Tuning a minibinder to a Paenibacillus ATPase/permease component

The target is an ATPase/permease component from Paenibacillus, possibly just one domain of it.

Target sequence: MNYRKHRRQIEKTYEDKATISRYGKVKKPNGETKNELAPVYVDQSCRISQKALAVNGQREAQNEISYETKLFIAPELVIMQGDTVEVTRGHTKTTYKAGEPFPYPTHQEVILQKKDKA

The starting design is a 74-residue helical minibinder: SAREAFRRALLREVRRAIREVRRNKENIEDEVLLGYLRMIESLAEDGDLEGAMGIINWPYFRRLLREFRERVNQ

Structure prediction before any mutation:
């Protein structure tokens, strides 16, 4: 079975772009080695999906809706827990932290958590 | 609303199918089927019922699901 052909139907839903970045050691011009965030994959086609969670969970705000965000993306990309994932949908960019990937033959599924500002 | 009722029914059915496939997975085609079911579930959770139905109505998906169920129910 040619699994690349079987990816095309689900990839029709991939309306988003993802840039994935990871901390790695970078040697600076002064000879120092620093741990810096650098892109490892740029503008990869993907789909995010958001599931509304129960309003009355352990959240502080009574009327606030929480979302579970999932990423669907090509299975051959090596995504690691903790990677920074910047998702673009139209004019909106949102930055997330990647959870542990779960693979399928046709794609991988990654839980995303919104990145803290501090 | 009728759209929300449909979404909830779809989620109920796809989640049942996911549990069935997980219990009875034997081969790579079953893993492919599970992946499609998870995508359908997530699209429906996100409210993209057209995307979810696009996968459901795909003849290859229907064949994988039918063949799986025929094997499990022998």
């Amino acid at each position: 079975m040619n699994y690349r052909k079987h990816r095309r139907q689900i990839e029709k839903t991939y309306e988003d772009k993802a840039t994935i970045s990871r901390y790695g050691k970078v040697k600076k011009p002064n000879g120092e080695t620093k741990n810096e965030l650098a892109p490892v994959y740029v503008d990869q086609s993907c789909r995010i999906s958001q599931k509304a969670l129960a309003v009355n969970g352990q959240r502080e705000a009574q009327n606030e809706i929480s979302y579970e965000t999932k990423l669907f993306i090509a299975p051959e990309l090596v995504i690691m827990q903790g990677d920074t994932v910047e998702v673009t949908r139209g004019h909106t960019k949102t930055t997330y932290k990647a959870g542990e990937p779960f693979p399928y033959p046709t794609h991988q599924e990654v839980i995303l958590q919104k990145k803290d500002k501090a | 609303s009728a759209r929300e009722a449909f979404r909830r029914a779809l989620l109920r059915e796809v989640r049942r199918a996911i549990r069935e496939v997980r219990r009875n997975k034997e081969n790579i085609e079953d893993e492919v089927l599970l992946g499609y079911l998870r995508m359908i579930e997530s699209l429906a959770e996100d409210g993209d019922l057209e995307g979810a139905m696009g996968i459901i109505n795909w003849p290859y998906f229907r064949r994988l699901l039918r063949e799986f169920r025929e094997r499990v129910n022998q």

The site spans a target helix carrying His6, Gln9, Ile10 and Thr13, strands carrying Arg47, Gln50, Lys70, Phe72 and Glu109, and loop residues including Tyr3, Glu15 and Pro105. All structures here are predicted, and the binding outcomes are computed from them, not measured. Each step makes two substitutions in the parent, the best binder so far.

1. Q: In the binder's second helix, Ile28 rests on the target's Tyr3 and Pro105, and Gly35 grazes its Tyr104 and His107. How does predicted binding shift, if at all, with I28L and G35L? A: It shifts sharply downward, and the parent stays. No reliable pose emerges. Glycine may allow a close approach that leucine blocks, though the change at 28 could also contribute.

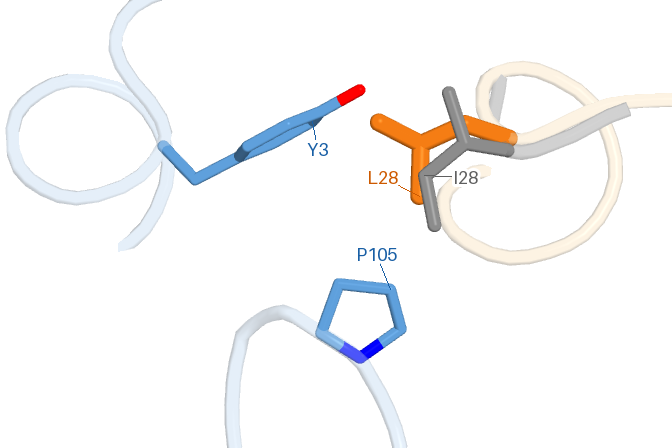
I28L laid onto the parent's pose by target Tyr3 and Pro105, with the old side chain gray, the new one orange and target residues blue. These views use one predicted model apiece and draw its polar contacts as dashes; the description keeps to bonds found in a majority of the models.

2. Q: Binder Tyr36 touches the target's Ile10 and Thr106 and hydrogen-bonds to its His6 backbone. Binder Asp46 forms a salt bridge with target Arg47 and hydrogen-bonds to the Gln50 backbone. Would you label Y36H with D46H a predicted gain, loss or neutral? A: A large loss, so both are dropped. His36 keeps only Ile10, and His46 merely brushes target Arg47 and Arg89. Losing hydrogen bonds at both positions is a likely cause.

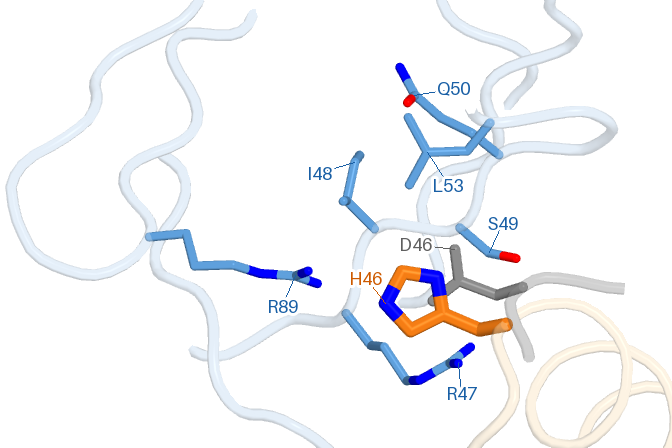
D46H near target Arg47, Ser49, Gln50 and Arg89.

3. Q: In the binder's third helix, Gly51 has no steady partner and Ile55 touches the target's Ile10. Do G51R and I55L favour or disfavour predicted binding? A: They favour it, and this variant becomes the parent. Arg51 forms a salt bridge with target Glu15, despite lying near the positive Arg47, and Leu55 settles on target Gln9. The added charge pair plausibly helps, but the credit cannot be divided.

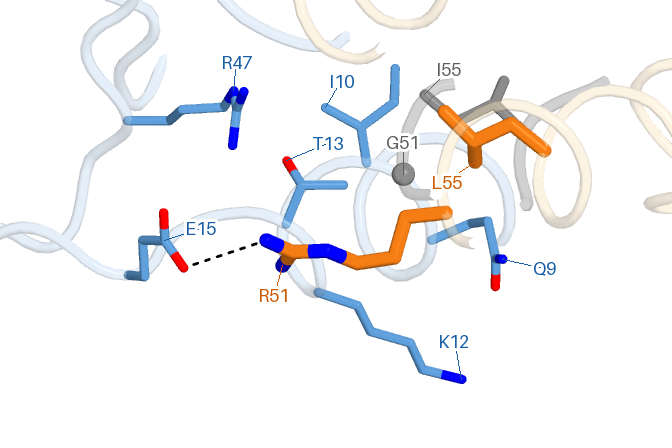
G51R and I55L near target Gln9, Ile10, Glu15 and Arg47.

4. Q: Binder Leu43 lies against the target's Thr13 and Arg47, and Leu55 against its Gln9. Predicted gain, loss or no change from L43V and L55M? A: A large loss, and the parent stands. Val43 keeps the same partners, while Met55 moves to target Thr13. Binder Tyr36 loses its hydrogen bond to target His6, and binder Trp58 leaves Gln9, suggesting a disturbed fit along the target helix.

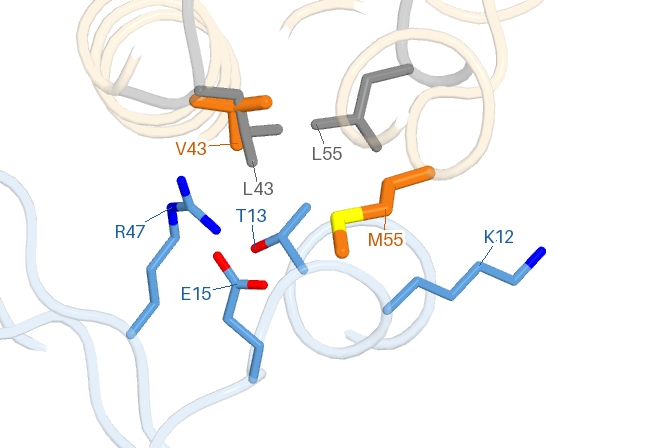
L55M and L43V near target Thr13 and Arg47, with the parent laid onto the new pose.

5. Q: Binder Ser42 hydrogen-bonds to the target's Arg47 and Ser49 and touches its Phe72, while binder Arg51 pairs with target Glu15. Which way, if any, does modelled binding shift with S42G and R51E? A: Downward, so neither is kept. The binder docks differently, and neither new residue finds a steady partner. Reversing the charge at 51 probably turns attraction to Glu15 into repulsion.

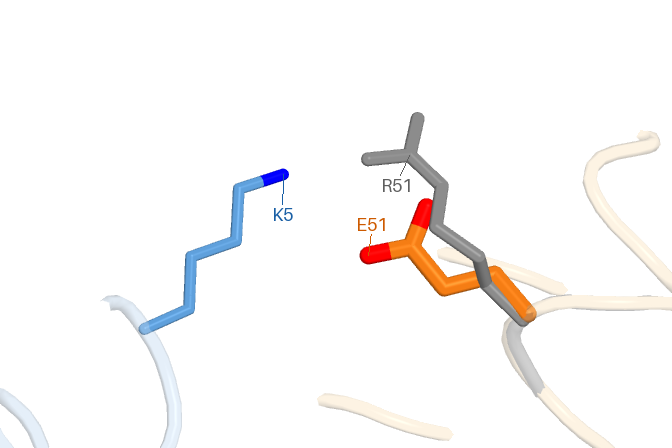
R51E near target Lys5, with the parent laid onto the new pose.

6. Q: The same binder residues, Ser42 by target Arg47 and Ser49 and Arg51 by target Glu15, now undergo S42D and R51G. Is the predicted label gain, loss or neutral? A: Loss, and a large one, leaving the parent in place. The pose changes, with Asp42 lacking steady contact and Gly51 just reaching target Met1. The starting design held its pose with Gly51, so aspartate at 42 is suspect, perhaps because its charge is costly to bury.

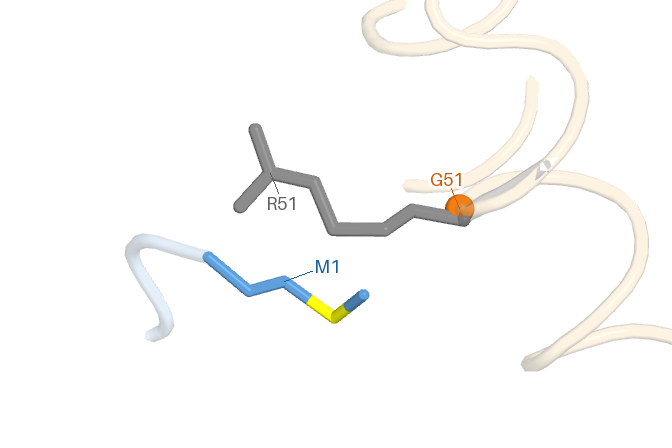
R51G near target Met1, with the parent laid onto the new pose.

7. Q: Binder Met39 reaches the target's Thr13, Arg47 and Phe72, and binder Glu45 leans on target Lys51. Are M39L and E45D expected to favour or disfavour binding? A: They disfavour it and are set aside. Leu39 touches target Ile10 and Phe72, and Asp45 still meets Lys51. Both side chains have less reach, which may matter, but the contacts single out neither.

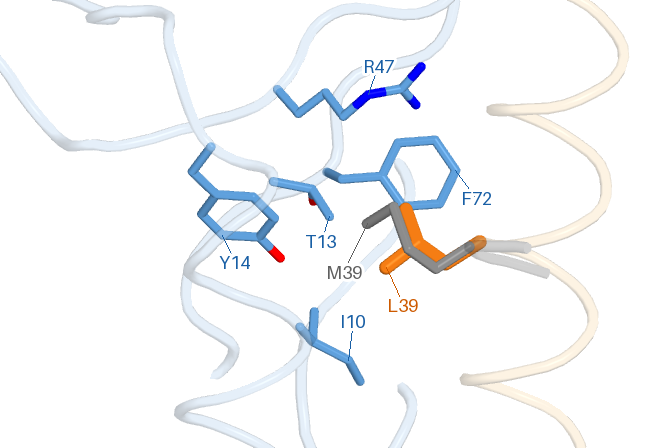
M39L near target Ile10, Thr13, Arg47 and Phe72.

8. Q: Binder Val32 sits against the target's Tyr3, His6 and Pro105, and Ser42 hydrogen-bonds to its Arg47 and Ser49. Gain, loss or no change in predicted binding from V32I and S42G? A: Gain, giving a new parent. Ile32 keeps the same partners, Gly42 only skims the surface, and binder Asp48 gains a salt bridge with target Arg47. Isoleucine's extra carbon may fill the ring-lined patch better, or glycine may let the helix settle. Since S42G is tolerated here, R51E looks the likelier cause in step 5.

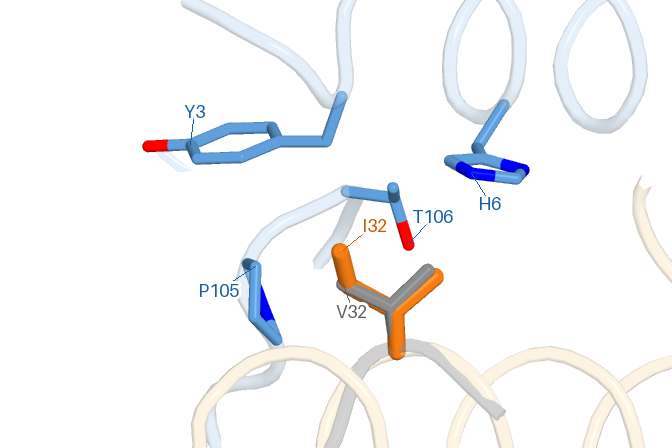
V32I near target Tyr3, His6 and Pro105.

9. Q: Binder Glu45 touches the target's Lys51 and now pairs with its Lys70, while Leu55 covers target Gln9 and Thr13. How does computed binding shift, if at all, with E45L and L55H? A: It shifts far downward, and both are discarded. Leu45 retains Lys51 but cannot form the salt bridge. His55 keeps its partners, though binder Tyr36 loses its hydrogen bond to target His6. The missing charge and a poorly fitting polar ring could each be responsible.

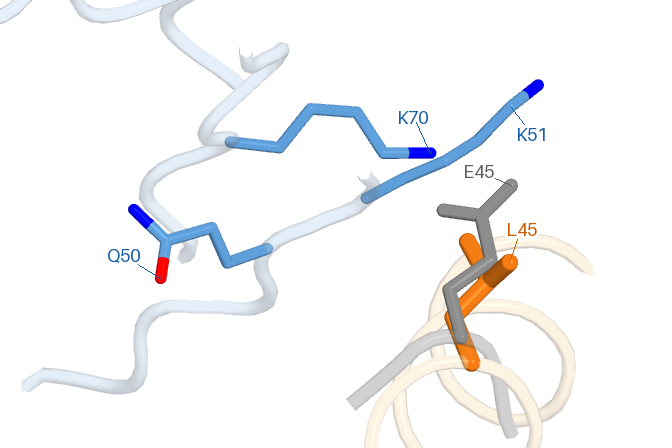
E45L near target Gln50, Lys51 and Lys70.

10. Q: Binder Met39 now touches just the target's Phe72. Asp46 pairs with target Arg47 and Arg89 and hydrogen-bonds to the Gln50 backbone. Would you label M39V with D46T a predicted gain, loss or neutral? A: Neutral, or nearly so, and the parent is retained. Val39 contacts target Phe72 and His107. Thr46 gives up the salt bridges but keeps hydrogen bonding to Gln50, now through its own backbone too. That bonding may matter more than charge, unless Val39 is compensating.

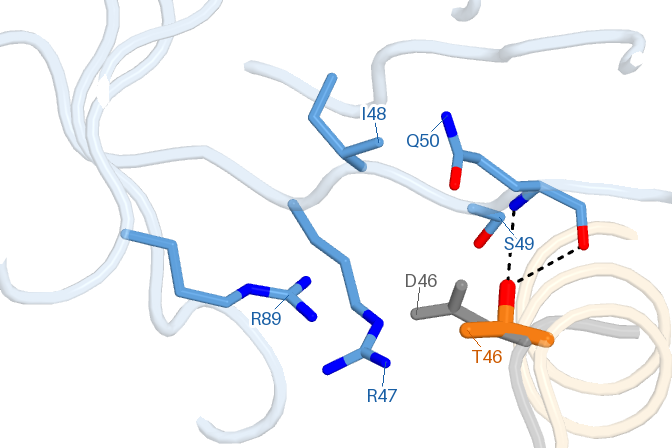
D46T near target Arg47, Gln50 and Arg89.

11. Q: Binder Ile32 contacts the target's Tyr3, His6 and Pro105, and Arg51 touches target Thr13 and pairs with Glu15. Do I32P and R51E favour or disfavour modelled binding? A: They strongly disfavour it, so the parent continues. No dependable pose is found. Proline lacks the backbone hydrogen a helix needs and may distort the binder, while glutamate would again face Glu15.

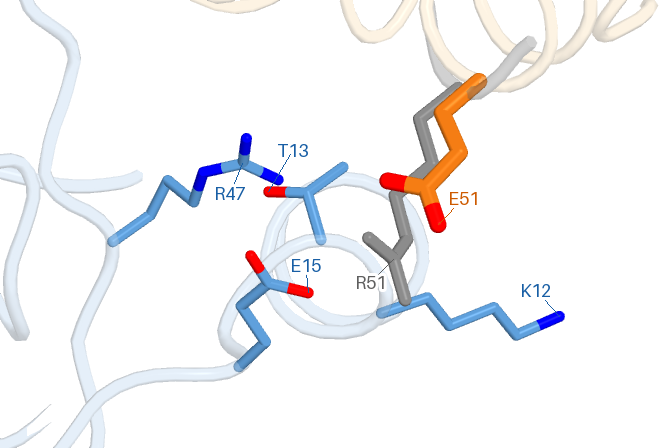
R51E laid onto the parent's pose near target Thr13, Glu15 and Arg47.

12. Q: Binder Leu55 rests on the target's Gln9 and Thr13, and Trp58, in a binder loop, also meets Gln9. Predicted gain, loss or no change from L55F and W58F? A: A large loss, and neither carries forward. Phe55 adds target Ile10 to its partners and Phe58 stays on Gln9. The contacts do not explain the drop, but they show that touching more residues need not help.

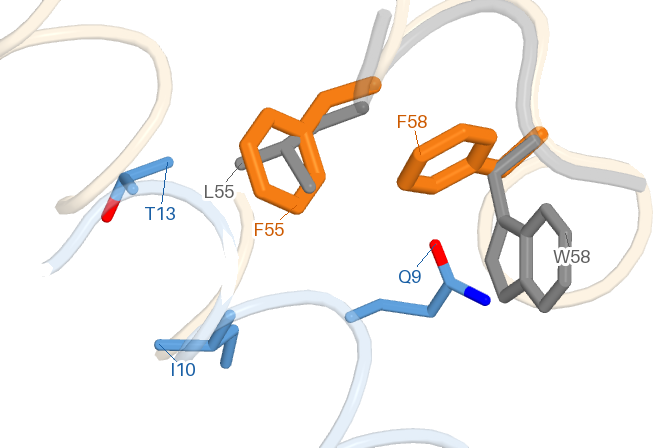
L55F and W58F near target Gln9, Ile10 and Thr13.

13. Q: Binder Gly35 lightly touches the target's Tyr104 and His107, and Gly54 grazes its Gln9. What shift, if any, is predicted with G35I and G54H? A: A steep downward one, leaving the parent unchanged. The binder cannot be placed with confidence. As in step 1, a bulky residue at 35 probably lacks room, and histidine at 54 may add crowding.

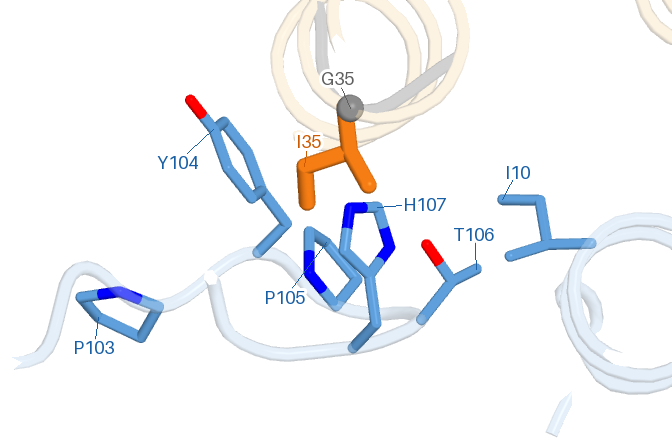
G35I laid onto the parent's pose near target Tyr104, Pro105 and His107.

14. Q: Binder Arg38 lies on the target's Tyr104 and pairs with its Glu109, close to the positive Lys70. Asp46 engages target Arg47, Ser49, Gln50 and Arg89. Is R38M with D46Y a predicted gain, loss or neutral? A: A large loss, so the parent holds. The binder adopts another pose, with no steady contact from either new residue. Methionine cannot pair with Glu109, and tyrosine may be too large for aspartate's place.

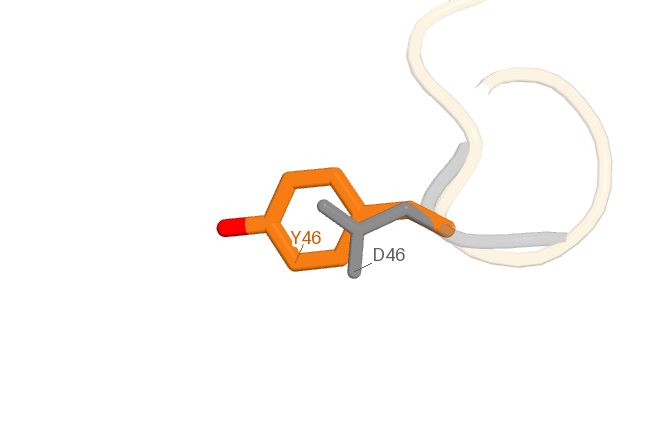
D46Y, with the parent laid onto the new pose.

15. Q: Binder Glu45 touches the target's Lys51 and pairs with its Lys70. Arg63, in the binder's fourth helix, sits near the like-charged target Lys5. Do E45R and R63E favour or disfavour predicted binding? A: They disfavour it and are not kept. Arg45 finds target Glu68 but brings positive charge beside Lys70, and Glu63 gains no steady partner. The new salt bridge apparently does not repay the lost one and the added repulsion.

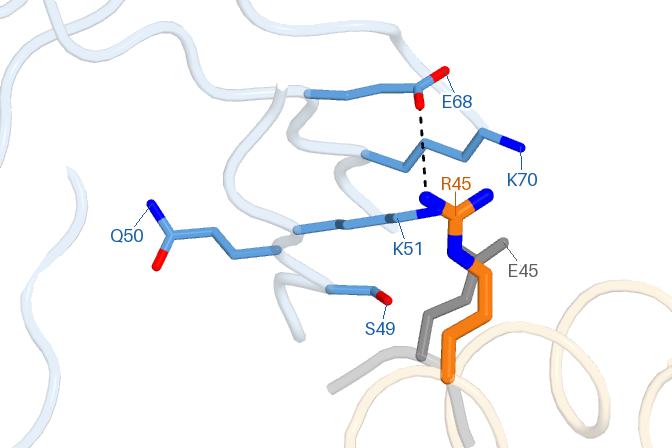
E45R near target Lys51, Glu68 and Lys70.

16. Q: Binder Asp46 pairs with the target's Arg47 and Arg89 and hydrogen-bonds to its Gln50 backbone, while binder Tyr60 touches target Lys5. Gain, loss or no change in computed binding from D46L and Y60W? A: Loss, and the parent remains. Trp60 still meets Lys5, but Leu46 only brushes its neighbours. Unlike threonine, leucine has no side-chain group for hydrogen bonding, which probably suits this polar patch poorly.

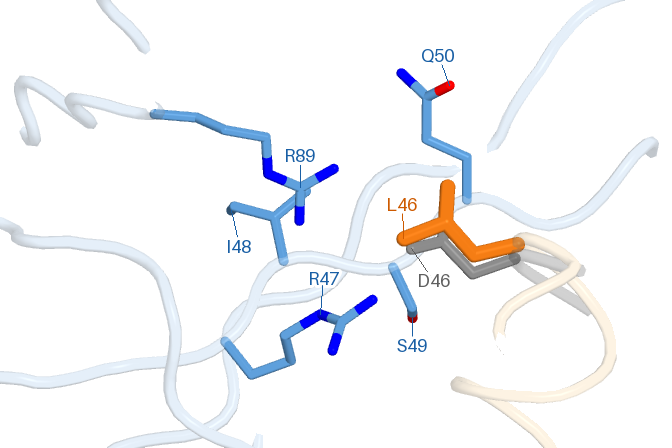
D46L near target Arg47, Ser49, Gln50 and Arg89.

17. Q: Binder Glu29 has no steady partner, and Arg38 lies on the target's Tyr104 and pairs with its Glu109. How does predicted binding shift, if at all, with E29K and R38W? A: It shifts far downward, and both are dropped. No trustworthy pose results. As in step 14, the charge that pairs with Glu109 is gone, a plausible cause, although E29K may contribute.

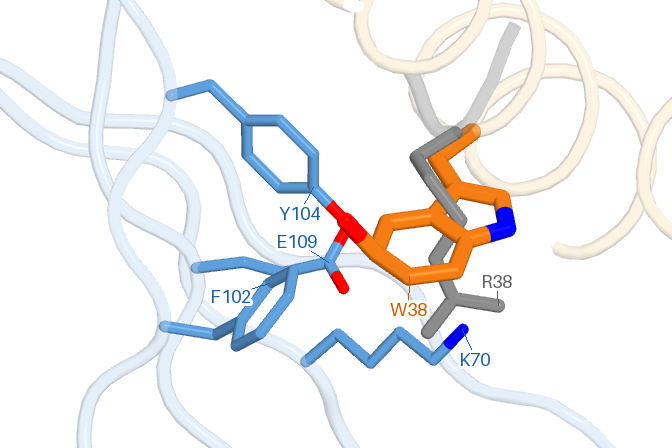
R38W near target Lys70, Tyr104 and Glu109.

The best design comes from step 8 and carries V32I, S42G, G51R and I55L. Its interface is modelled with confidence, and it is predicted to bind far better than the starting design.

Final sequence: SAREAFRRALLREVRRAIREVRRNKENIEDEILLGYLRMIEGLAEDGDLERAMGLINWPYFRRLLREFRERVNQ

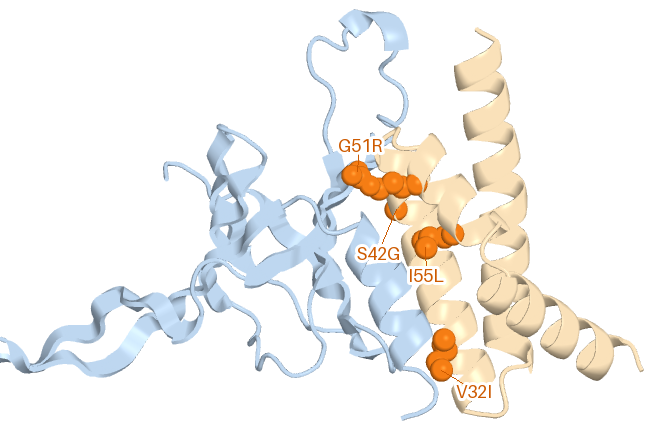
The final complex, with the target pale blue, the binder pale orange and the side chains that differ from the start as orange spheres.

Because substitutions came in pairs, preferences at single positions are inferences. The predictions favour moderately sized nonpolar residues on the binder: isoleucine at 32 against the target's Tyr3, His6 and Pro105, methionine or perhaps valine at 39 on its Phe72, and leucines at 43 and 55 along its helix. They also favour keeping binder Tyr36, which hydrogen-bonds to target His6, and glycine at 35 and 42, where space seems limited.

Around this core, the predictions favour matched charges: binder Arg38 with target Glu109, binder Glu45 with target Lys70, binder Asp48 with target Arg47, and binder Arg51 with target Glu15. Binder position 46 appears to need a small polar residue, aspartate or threonine, that hydrogen-bonds to the target's Gln50 backbone. The changes to avoid, on these predictions, are bulk at 35 or 46, proline at 32, aspartate at 42, rings or methionine at 55, and removing or reversing the charges at 38, 45 and 51.